The target is a triacylglycerol lipase, a fat-cleaving enzyme, from a nematode of the family Trichostrongylidae. The site is a patch of helix, strand and loop where exposed aromatic side chains lie beside charged ones.

Target sequence: MAMLSDIQVHGSSRKGLRWDIRQHAQRNKDDTSQNMLLIFIFYGSLTFTLAYPPNPWWKLPTYSDELARSKMLPLAAAAYSNWPQMCLENRFTNAVLSEAQSKCNVYLKLKRQVNVSCGPLDDNDVCFGFTAVLHDNKTIVISFRGTTTFLQLVAEADLSVFYDKVPWIAGGWVSRYFFDGFMGLWYTGMGDDFAALREQYPEYEIWVTGHSLGAALASLASSYIIATNQVSPMSLRLVTFGQPRVGDVFYSWVHDRQMSYSFRVTHWRDVVPHVPPEMFELYYHHMSEAFYPLEMTIGTNYTVCYANESKKCSDGLFDPTSIKDHLHYFGVDVSEYGEYGCNKTMDAIAQN

Starting design, an 86-residue minibinder: MEEKKRRLTREEMERLLRLVKKVLEGGNEEDLEELFEFAEEAQREGGNKDNFISALEFLIRNSPHDPEVREKAKKLAEKLKRRKRR

Backbone model:
């Protein structure tokens, strides 16, 4: 049987009822927001775009708390360390980069990590990311960290850096600030490192992650490697923590159709997922969201919203202004956790 | 001196998205001209034309079936991208 996304014969069906339309329609019944008009446009009239992702976009992926908590968070946190290898060794048995892999990732990162500016800001903070291999999982990892400069902008509610957007290779426009950070890292070594790992392990899956600013870079990286045909959409998992809005509604529309597995993990009143405000200069989240109230302890209920923007998840909060909730995911301070090698003692405390 | 850019209002963004929907649902070249005229009106008021360029580029990639509409959208996008002398 031919896949509908792979075969465009003539006048493709425009049928496609999605739960996202009902969720957004319900939100719009409560007010006269732009979300009602946008959701109708993207789902009611855009079914011919089904040719982008193969079959998985018709079947919603299953969120895994274990994957996010036990694997992706340590990987996102590791990007805050000068020695990501310590976290990898503590968390993954055969994930410790082989000496050849360690030299490839660490050496290239160190050799190429010279004063790379993270977008239009002129501060001393440096963008950082790493690639790694988790052999027991047959997985290549891409991880990005956040910066104190970005956090300061959020704390001051400074939205001026979001006014400038640039066209994205996959479609839509994205923040110039995030674009410059991603391109800076990618073209000064990370892209070559990833390509080398793909050539060496062509059968491995790809995990992409990051926290805060790093989450935005992870969003762009996952979109980029799919758009440049380096990775099948079926082989990539994107899981982020505290992700801001990255681009406009057209970026999010394309991103949704590129990704077979994508979850933005959000913690309670974390402010960053709300920056910039929804529809500020058309900024909009890509789906899906995994929302955790309170402290995210093991066994705590969480809500999965298979939607771009849903009041059943973090958008429904009255006062989502917490920097503390942004810094803490699954009971740990993300940067501290990574800097201490993702220490198992911290895990024991967080599990309570 | 660098020109300060005005943000689109909520009403303007809703109008932009309604026009995008109309073109996607089988709109014609007149609908694209309306979008372009809206872009020029907003630009005269100091507005950022990037949102309109993004919308036209989206339509070029995702307009279904009318090559003339797609080609018109390409021409209009190029017109918006060019800086005109005052």
């Amino acid at each position: 049987m031919a896949m509908l996304s792979d075969i465009q014969v003539h006048g493709s069906s425009r049928k496609g009822l999605r739960w996202d339309i009902r969720q957004h329609a319900q939100r719009n019944k409560d007010d006269t927001s732009q979300n009602m008009l946008l959701i109708f446009i993207f789902y009611g009239s855009l079914t011919f775009t089904l040719a982008y992702p193969p079959n998985p976009w018709w079947k919603l992926p299953t969120y895994s708390d274990e994957l996010a908590r036990s694997k992706m968070l340590p990987l996102a946190a590791a990007a805050y360390s000068n020695w990501p290898q310590m976290c990898l060794e503590n968390r993954f048995t055969n994930a410790v980069l082989s000496e050849a892999q360690s030299k490839c990732n660490v050496y290239l990162k160190l050799k190429r990590q010279v004063n790379v500016s993270c977008g239009p800001l002129d501060d001393n903070d440096v963008c950082f990311g790493f690639t790694a291999v988790l052999h027991d999982n047959k997985t290549i990892v891409i991880s990005f960290r956040g910066t104190t400069t970005f956090l300061q902008l959020v704390a001051e509610a400074d939205l001026s850096v979001f006014y400038d957007k640039v066209p994205w290779i996959a479609g839509g426009w994205v923040s110039r600030y995030f674009f410059d950070g991603f391109m800076g890292l990618w073209y000064t070594g990370m892209g070559d490192d990833f390509a080398a790992l793909r050539e060496q392990y062509p059968e491995y899956e790809i995990w992409v992650t990051g926290h805060s600013l790093g989450a935005a870079l992870a969003s762009l990286a996952s979109s980029y490697i799919i758009a440049t045909n380096q990775v099948s959409p079926m082989s990539l998992r994107l899981v982020t923590f505290g992700q801001p809005r990255v681009g406009d509604v057209f970026y999010s529309w394309v991103h949704d159709r590129q990704m077979s597995y994508s979850f933005r993990v959000t913690h309670w009143r974390d402010v960053v997922p709300h920056v910039p405000p929804e529809m500020f200069e058309l900024y909009y989240h890509h789906m899906s969201e995994a929302f955790y109230p309170l402290e995210m302890t093991i066994g705590t209920n969480y809500t999965v919203c298979y939607a771009n923007e849903s009041k059943k998840c973090s958008d429904g909060l009255f006062d989502p202004t917490s920097i503390k909730d942004h810094l803490h995911y699954f009971g740990v301070d993300v940067s501290e956790y990574g800097e201490y090698g993702c220490n198992k003692t911290m895990d024991a405390i967080a599990q309570n | 001196m660098e020109e300060k850019k005005r943000r689109l209002t909520r009403e303007e963004m809703e109008r932009l998205l309604r026009l995008v929907k109309k073109v996607l649902e089988g709109g014609n070249e007149e609908d694209l001209e309306e979008l372009f005229e809206f872009a020029e009106e907003a630009q005269r008021e100091g507005g950022n034309k990037d949102n309109f360029i993004s919308a036209l580029e989206f339509l070029i990639r995702n307009s279904p079936h009318d090559p003339e509409v797609r080609e018109k959208a390409k021409k209009l996008a190029e017109k918006l991208k060019r800086r005109k002398r005052r």

The binder's first and third helices cover the target's W173, F250, W253 and L282, with hydrogen bonds to its K165, D248 and E281. Each step alters the best design so far, called the reference. Every structure and outcome here comes from computer prediction, not from an assay.

## Step 1: E14V, A55G, E57D, R61S

The binder's E14 has no steady contact, A55 rests on target F250, E57 hydrogen-bonds to target W173, and R61 bonds to the backbone of target I169 and A170. With these replacements, predicted affinity is far lower than the reference's.

No reliable pose emerges. Shorter side chains may fall short of their partners, and glycine can destabilize a helix, but no single replacement can be blamed.

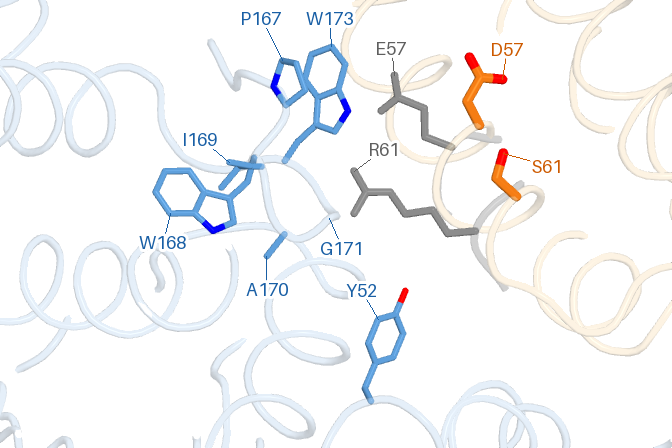
R61S and E57D on the reference pose near target I169, A170 and W173, with old side chains gray, new ones orange and target residues blue. In every panel, a dashed line is a polar contact in that particular model; some don't hold up in repeat predictions, and the text doesn't count them.

## Step 2: E25Y

The binder's E25, in the first helix, makes no lasting contact with the target. The modelled interaction of the tyrosine variant loses much of the reference's strength.

Its placement becomes uncertain. The contacts do not explain this, though a bulky ring may be hard to accommodate here.

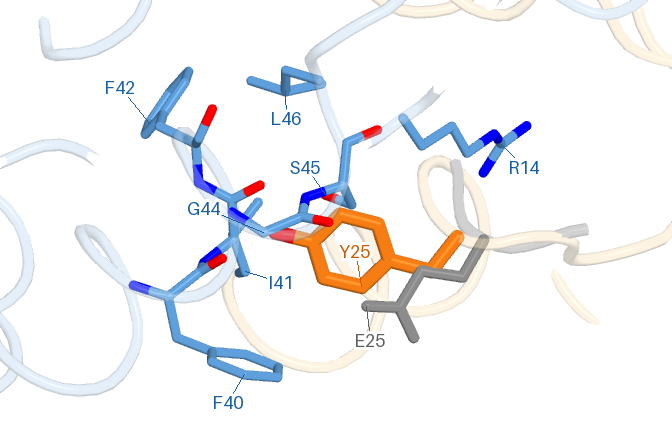
E25Y on the reference pose, near target F40, I41 and L46.

## Step 3: N51M

In the binder's third helix, N51 hydrogen-bonds to target K165 and E281 and leans on target L282. Against the reference, N51M is predicted to bind far more weakly.

The variant finds no convincing pose. A longer, nonpolar side chain may fit poorly between charged neighbours.

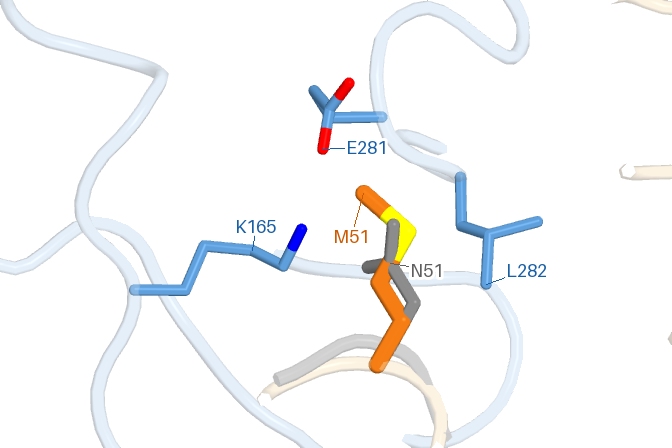
N51M on the reference pose, beside target K165, E281 and L282.

## Step 4: E11R, E14Q, L24A, E25A

Of these binder positions, only L24 holds a steady contact, with target F48. In the prediction, the set appears strongly detrimental to binding.

A24 no longer reaches the target, A25 grazes target L38, and R11 and Q14 remain unengaged. The pose shifts, giving binder R7 a salt bridge to target E281 but costing binder N51 and R61 hydrogen bonds. The damage may come from this wider rearrangement.

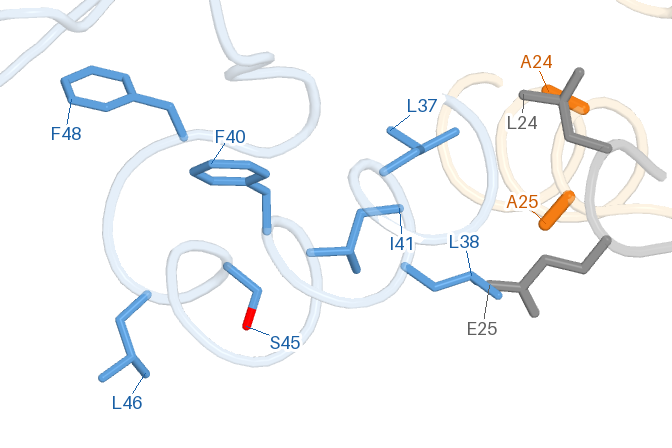
L24A and E25A near target L38 and F48.

## Step 5: L17V, E25T, N51D, A55L

The binder's L17 and A55 both touch target F250, N51 bonds to target K165 and E281, and E25 is free. This variant's computed affinity falls far below the reference's.

There is no dependable pose to inspect. Aspartate could repel target E281, and leucine could crowd target F250, but their effects cannot be separated.

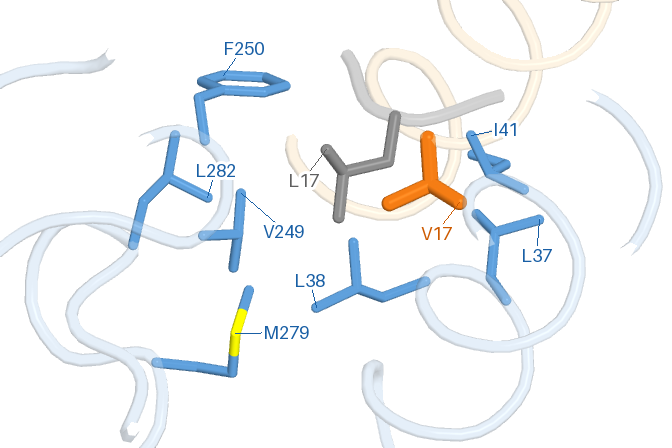
L17V on the reference pose, near target V249, F250 and M279.

## Step 6: M13N

The binder's M13, in the first helix, lies against target M279, E281 and L282. The predicted interaction of the M13N variant gains strength, and it becomes the reference.

N13 keeps only the contact with target L282. The pose shifts and binder L17 reaches target M279, while hydrogen bonds from binder N51 to target E281 and from binder R61 to target I169 disappear. The shorter side chain probably lets the helix settle more favorably.

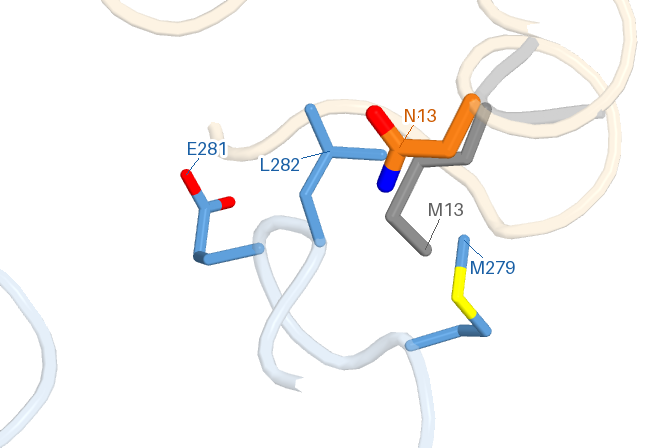
M13N beside target M279, E281 and L282, with the old binder laid onto the new pose.

## Step 7: R7W, A55Y, N62M, K74Y

The binder's R7 touches target Y163 and E281, A55 touches target F250, N62 touches target W253, and K74 has no steady partner. Modelled binding is far weaker than the reference's.

The complex cannot be placed with confidence. Tryptophan removes a positive charge beside a glutamate, and tyrosine demands far more room than alanine; either might contribute.

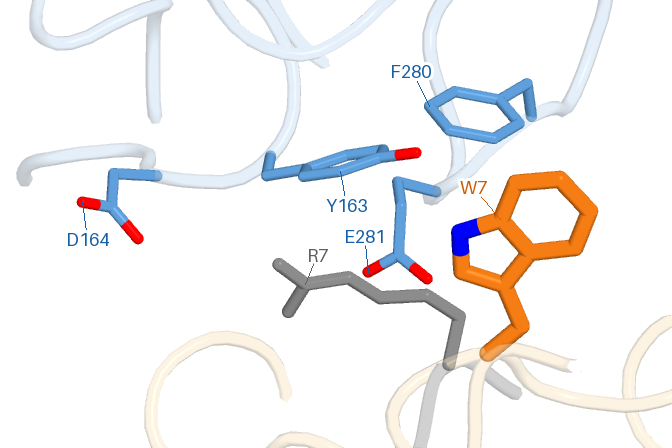
R7W on the reference pose, near target Y163 and E281.

## Step 8: S54Q

The binder's S54 sits against target W173 and F250 and hydrogen-bonds to target D248. S54Q appears highly detrimental to predicted binding.

Glutamine still touches both rings but loses the hydrogen bond. As the pose shifts, binder D50 and I53 leave target W173, and binder N51 releases target K165. Serine likely suits this spot because it supplies a hydroxyl in very little space.

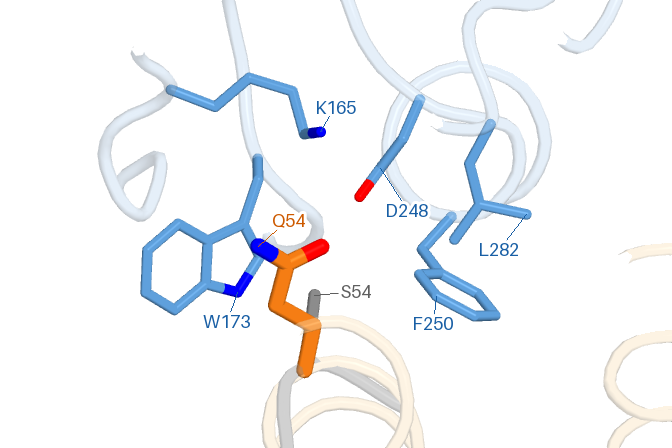
S54Q among target W173, D248 and F250, with the old binder laid onto the new pose.

## Step 9: R7K, L16S, D50E, S63K

The binder's R7 meets target Y163 and E281, L16 brushes target L282, D50 rests on target W173, and S63 is unengaged. Expected affinity for this variant is much lower than for the reference.

No trustworthy pose results. R7K and D50E preserve charge but alter shape and reach, while L16S might weaken the binder's own packing. The cause remains open.

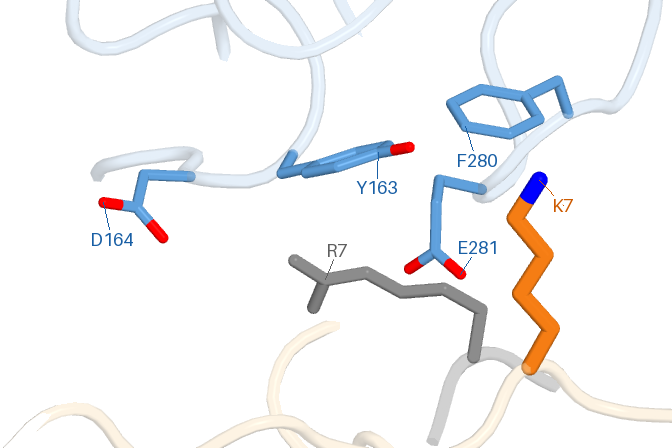
R7K on the reference pose, near target Y163 and E281.

## Step 10: N51L, R61Q, H65D, D66N

The binder's N51 bonds to target K165 and touches target L282, R61 bonds to the backbone of target A170, and H65 and D66 have no steady partners. The variant's computed interaction loses considerable strength against the reference.

Q61 keeps the backbone bond, while L51 lies against target E281 and L282 without bonding to K165. In the shifted pose, binder N48 bonds to target E281, but binder L17 loses target M279 and L282. As with methionine, a bulky nonpolar residue at binder position 51 is a plausible suspect, though leucine is not tested alone.

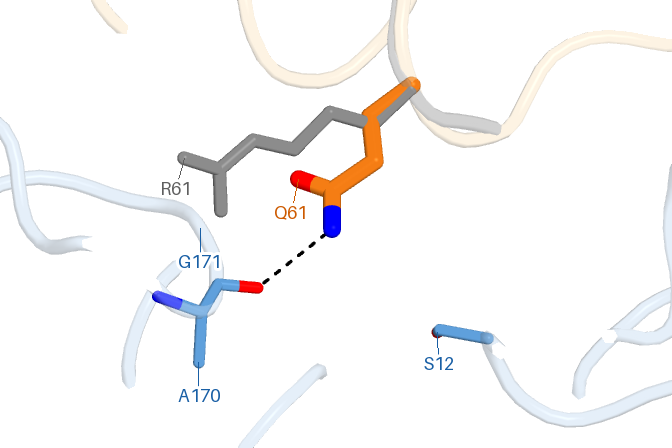
R61Q near target A170 and G171, with the old binder laid onto the new pose.

## Step 11: E25A

The binder's E25 still has no steady partner. E25A and the reference are predicted to bind about equally, so the reference stays.

Alanine makes no lasting contact either, although the pose shifts. The glutamate seems dispensable, suggesting that the trouble in step 2 came from adding tyrosine.

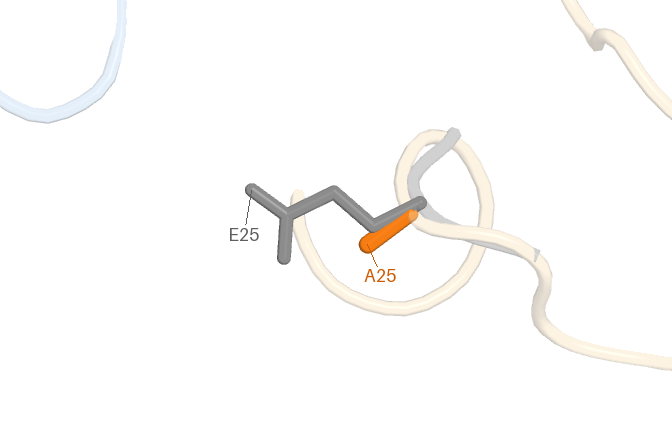
E25A, with no target residue close enough to draw.

## Step 12: L17V, L24Q, E25A, G26S

The binder's L17 now touches target V249, F250, M279 and L282, while L24, E25 and G26 make no steady contact. Together the replacements appear beneficial to modelled binding, and all are carried into the new reference.

V17 meets target V249, W253 and M279, Q24 reaches target Y52, and A25 and S26 stay free. The pose shifts: binder R7 forms a salt bridge with target E281, N13 bonds to the backbone of target M279, and E14 touches that same methionine. Binder I53 and N62 lose their packing on target W173 and W253, respectively.

A better seating of the first helix may explain the gain. No replacement earns the credit alone, and L17V was also part of the unfavorable set in step 5.

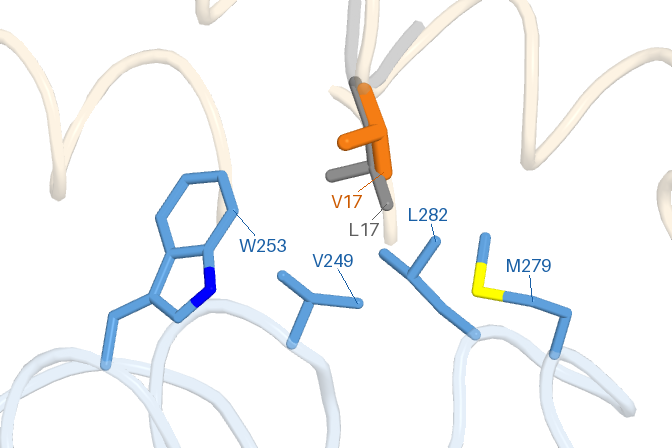
L17V near target V249, W253 and M279, with the old binder laid onto the new pose.

## Step 13: L16A, A25R, S54A, A55G

The binder's L16 skims target L282, A25 is free, S54 touches target W173 and F250 while bonding to D248, and A55 touches target F250. Predicted affinity is far lower than the reference's.

The binder adopts a different pose, with A54 out of contact and G55 only grazing target A170 and V254. Losing the serine hydroxyl fits the lesson of step 8, although the other replacements may share responsibility.

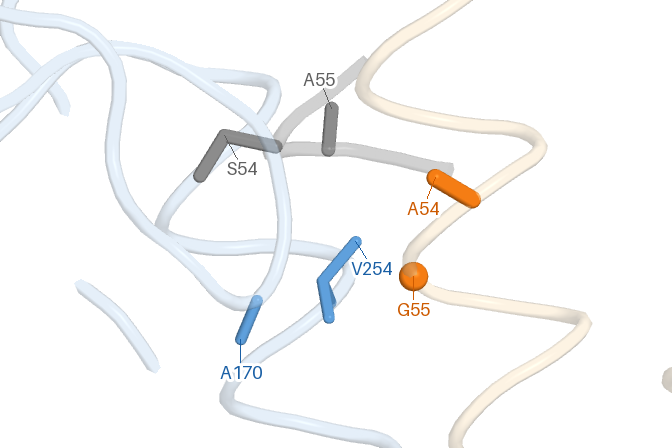
S54A and A55G near target A170 and V254, with the old binder laid onto the new pose.

## Step 14: N51G

The binder's N51 bonds to target K165 and touches target L282. The modelled interaction of N51G roughly keeps the strength of the reference, which is retained.

Glycine only brushes target F250 and L282. With a shift in pose, binder L16 gains target F250, while binder R7 loses its salt bridge and N62 its hydrogen bond to target R257. The asparagine's bond seems expendable here, so bulk may better explain the earlier methionine result.

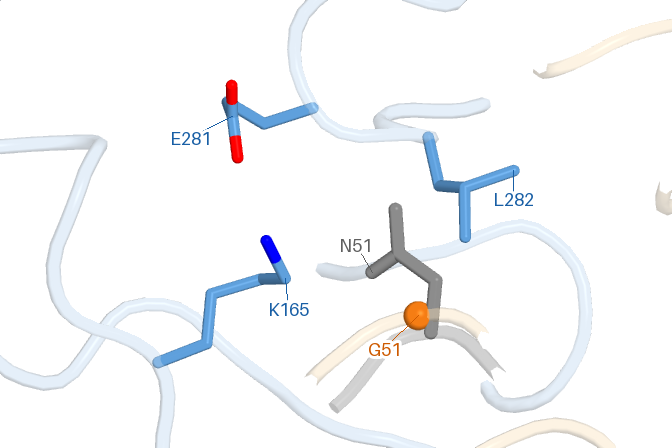
N51G near target K165, E281 and L282.

## Step 15: E29L

The binder's E29, in the second helix, has no steady target contact. Computed binding for E29L is about equivalent to the reference's, and the replacement is not kept.

Leucine also stays clear of the target, which probably explains the indifference. The bond from binder N62 to target R257 again vanishes at little apparent cost.

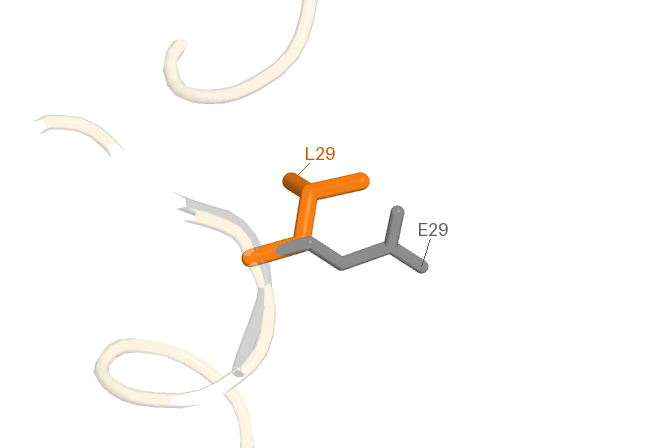
E29L, with no target residue near enough to show.

## What this target wants

The best design comes from step 12 and carries M13N, L17V, L24Q, E25A and G26S. It has a confidently modelled interface and is predicted to bind far better than the start.

Final design: MEEKKRRLTREENERLVRLVKKVQASGNEEDLEELFEFAEEAQREGGNKDNFISALEFLIRNSPHDPEVREKAKKLAEKLKRRKRR

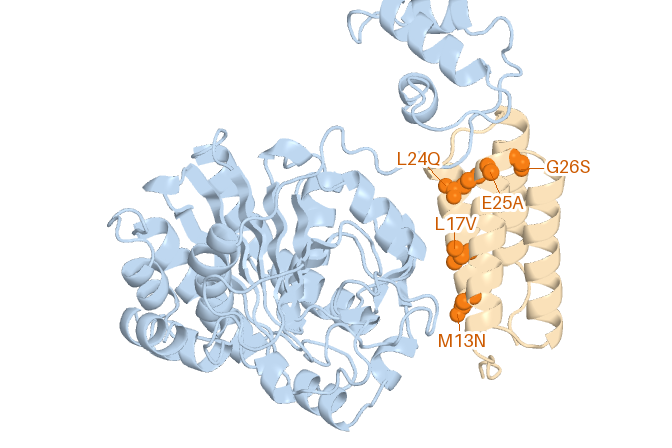
The final complex, with the target pale blue, the binder pale orange and side chains that differ from the start as orange spheres.

The predictions favor a compact binder face over the target's aromatic patch. Binder S54 offers a small hydroxyl to target D248 between W173 and F250. Binder V20, A55 and F58 supply nonpolar cover for target F250, with F58 extending to W253 and V254.

Along the first helix, the predictions prefer asparagine to methionine at binder position 13, beside target M279 and L282. Nonpolar V17 and polar Q24 belong to a favored combination, and arginine at binder position 7 complements target E281, although its salt bridge seems optional.

The clearest things to avoid are larger side chains where small ones suffice: glutamine at binder position 54, methionine at 51 and tyrosine at 25. Replacing binder A55 also looks risky, but that evidence comes only from combined changes.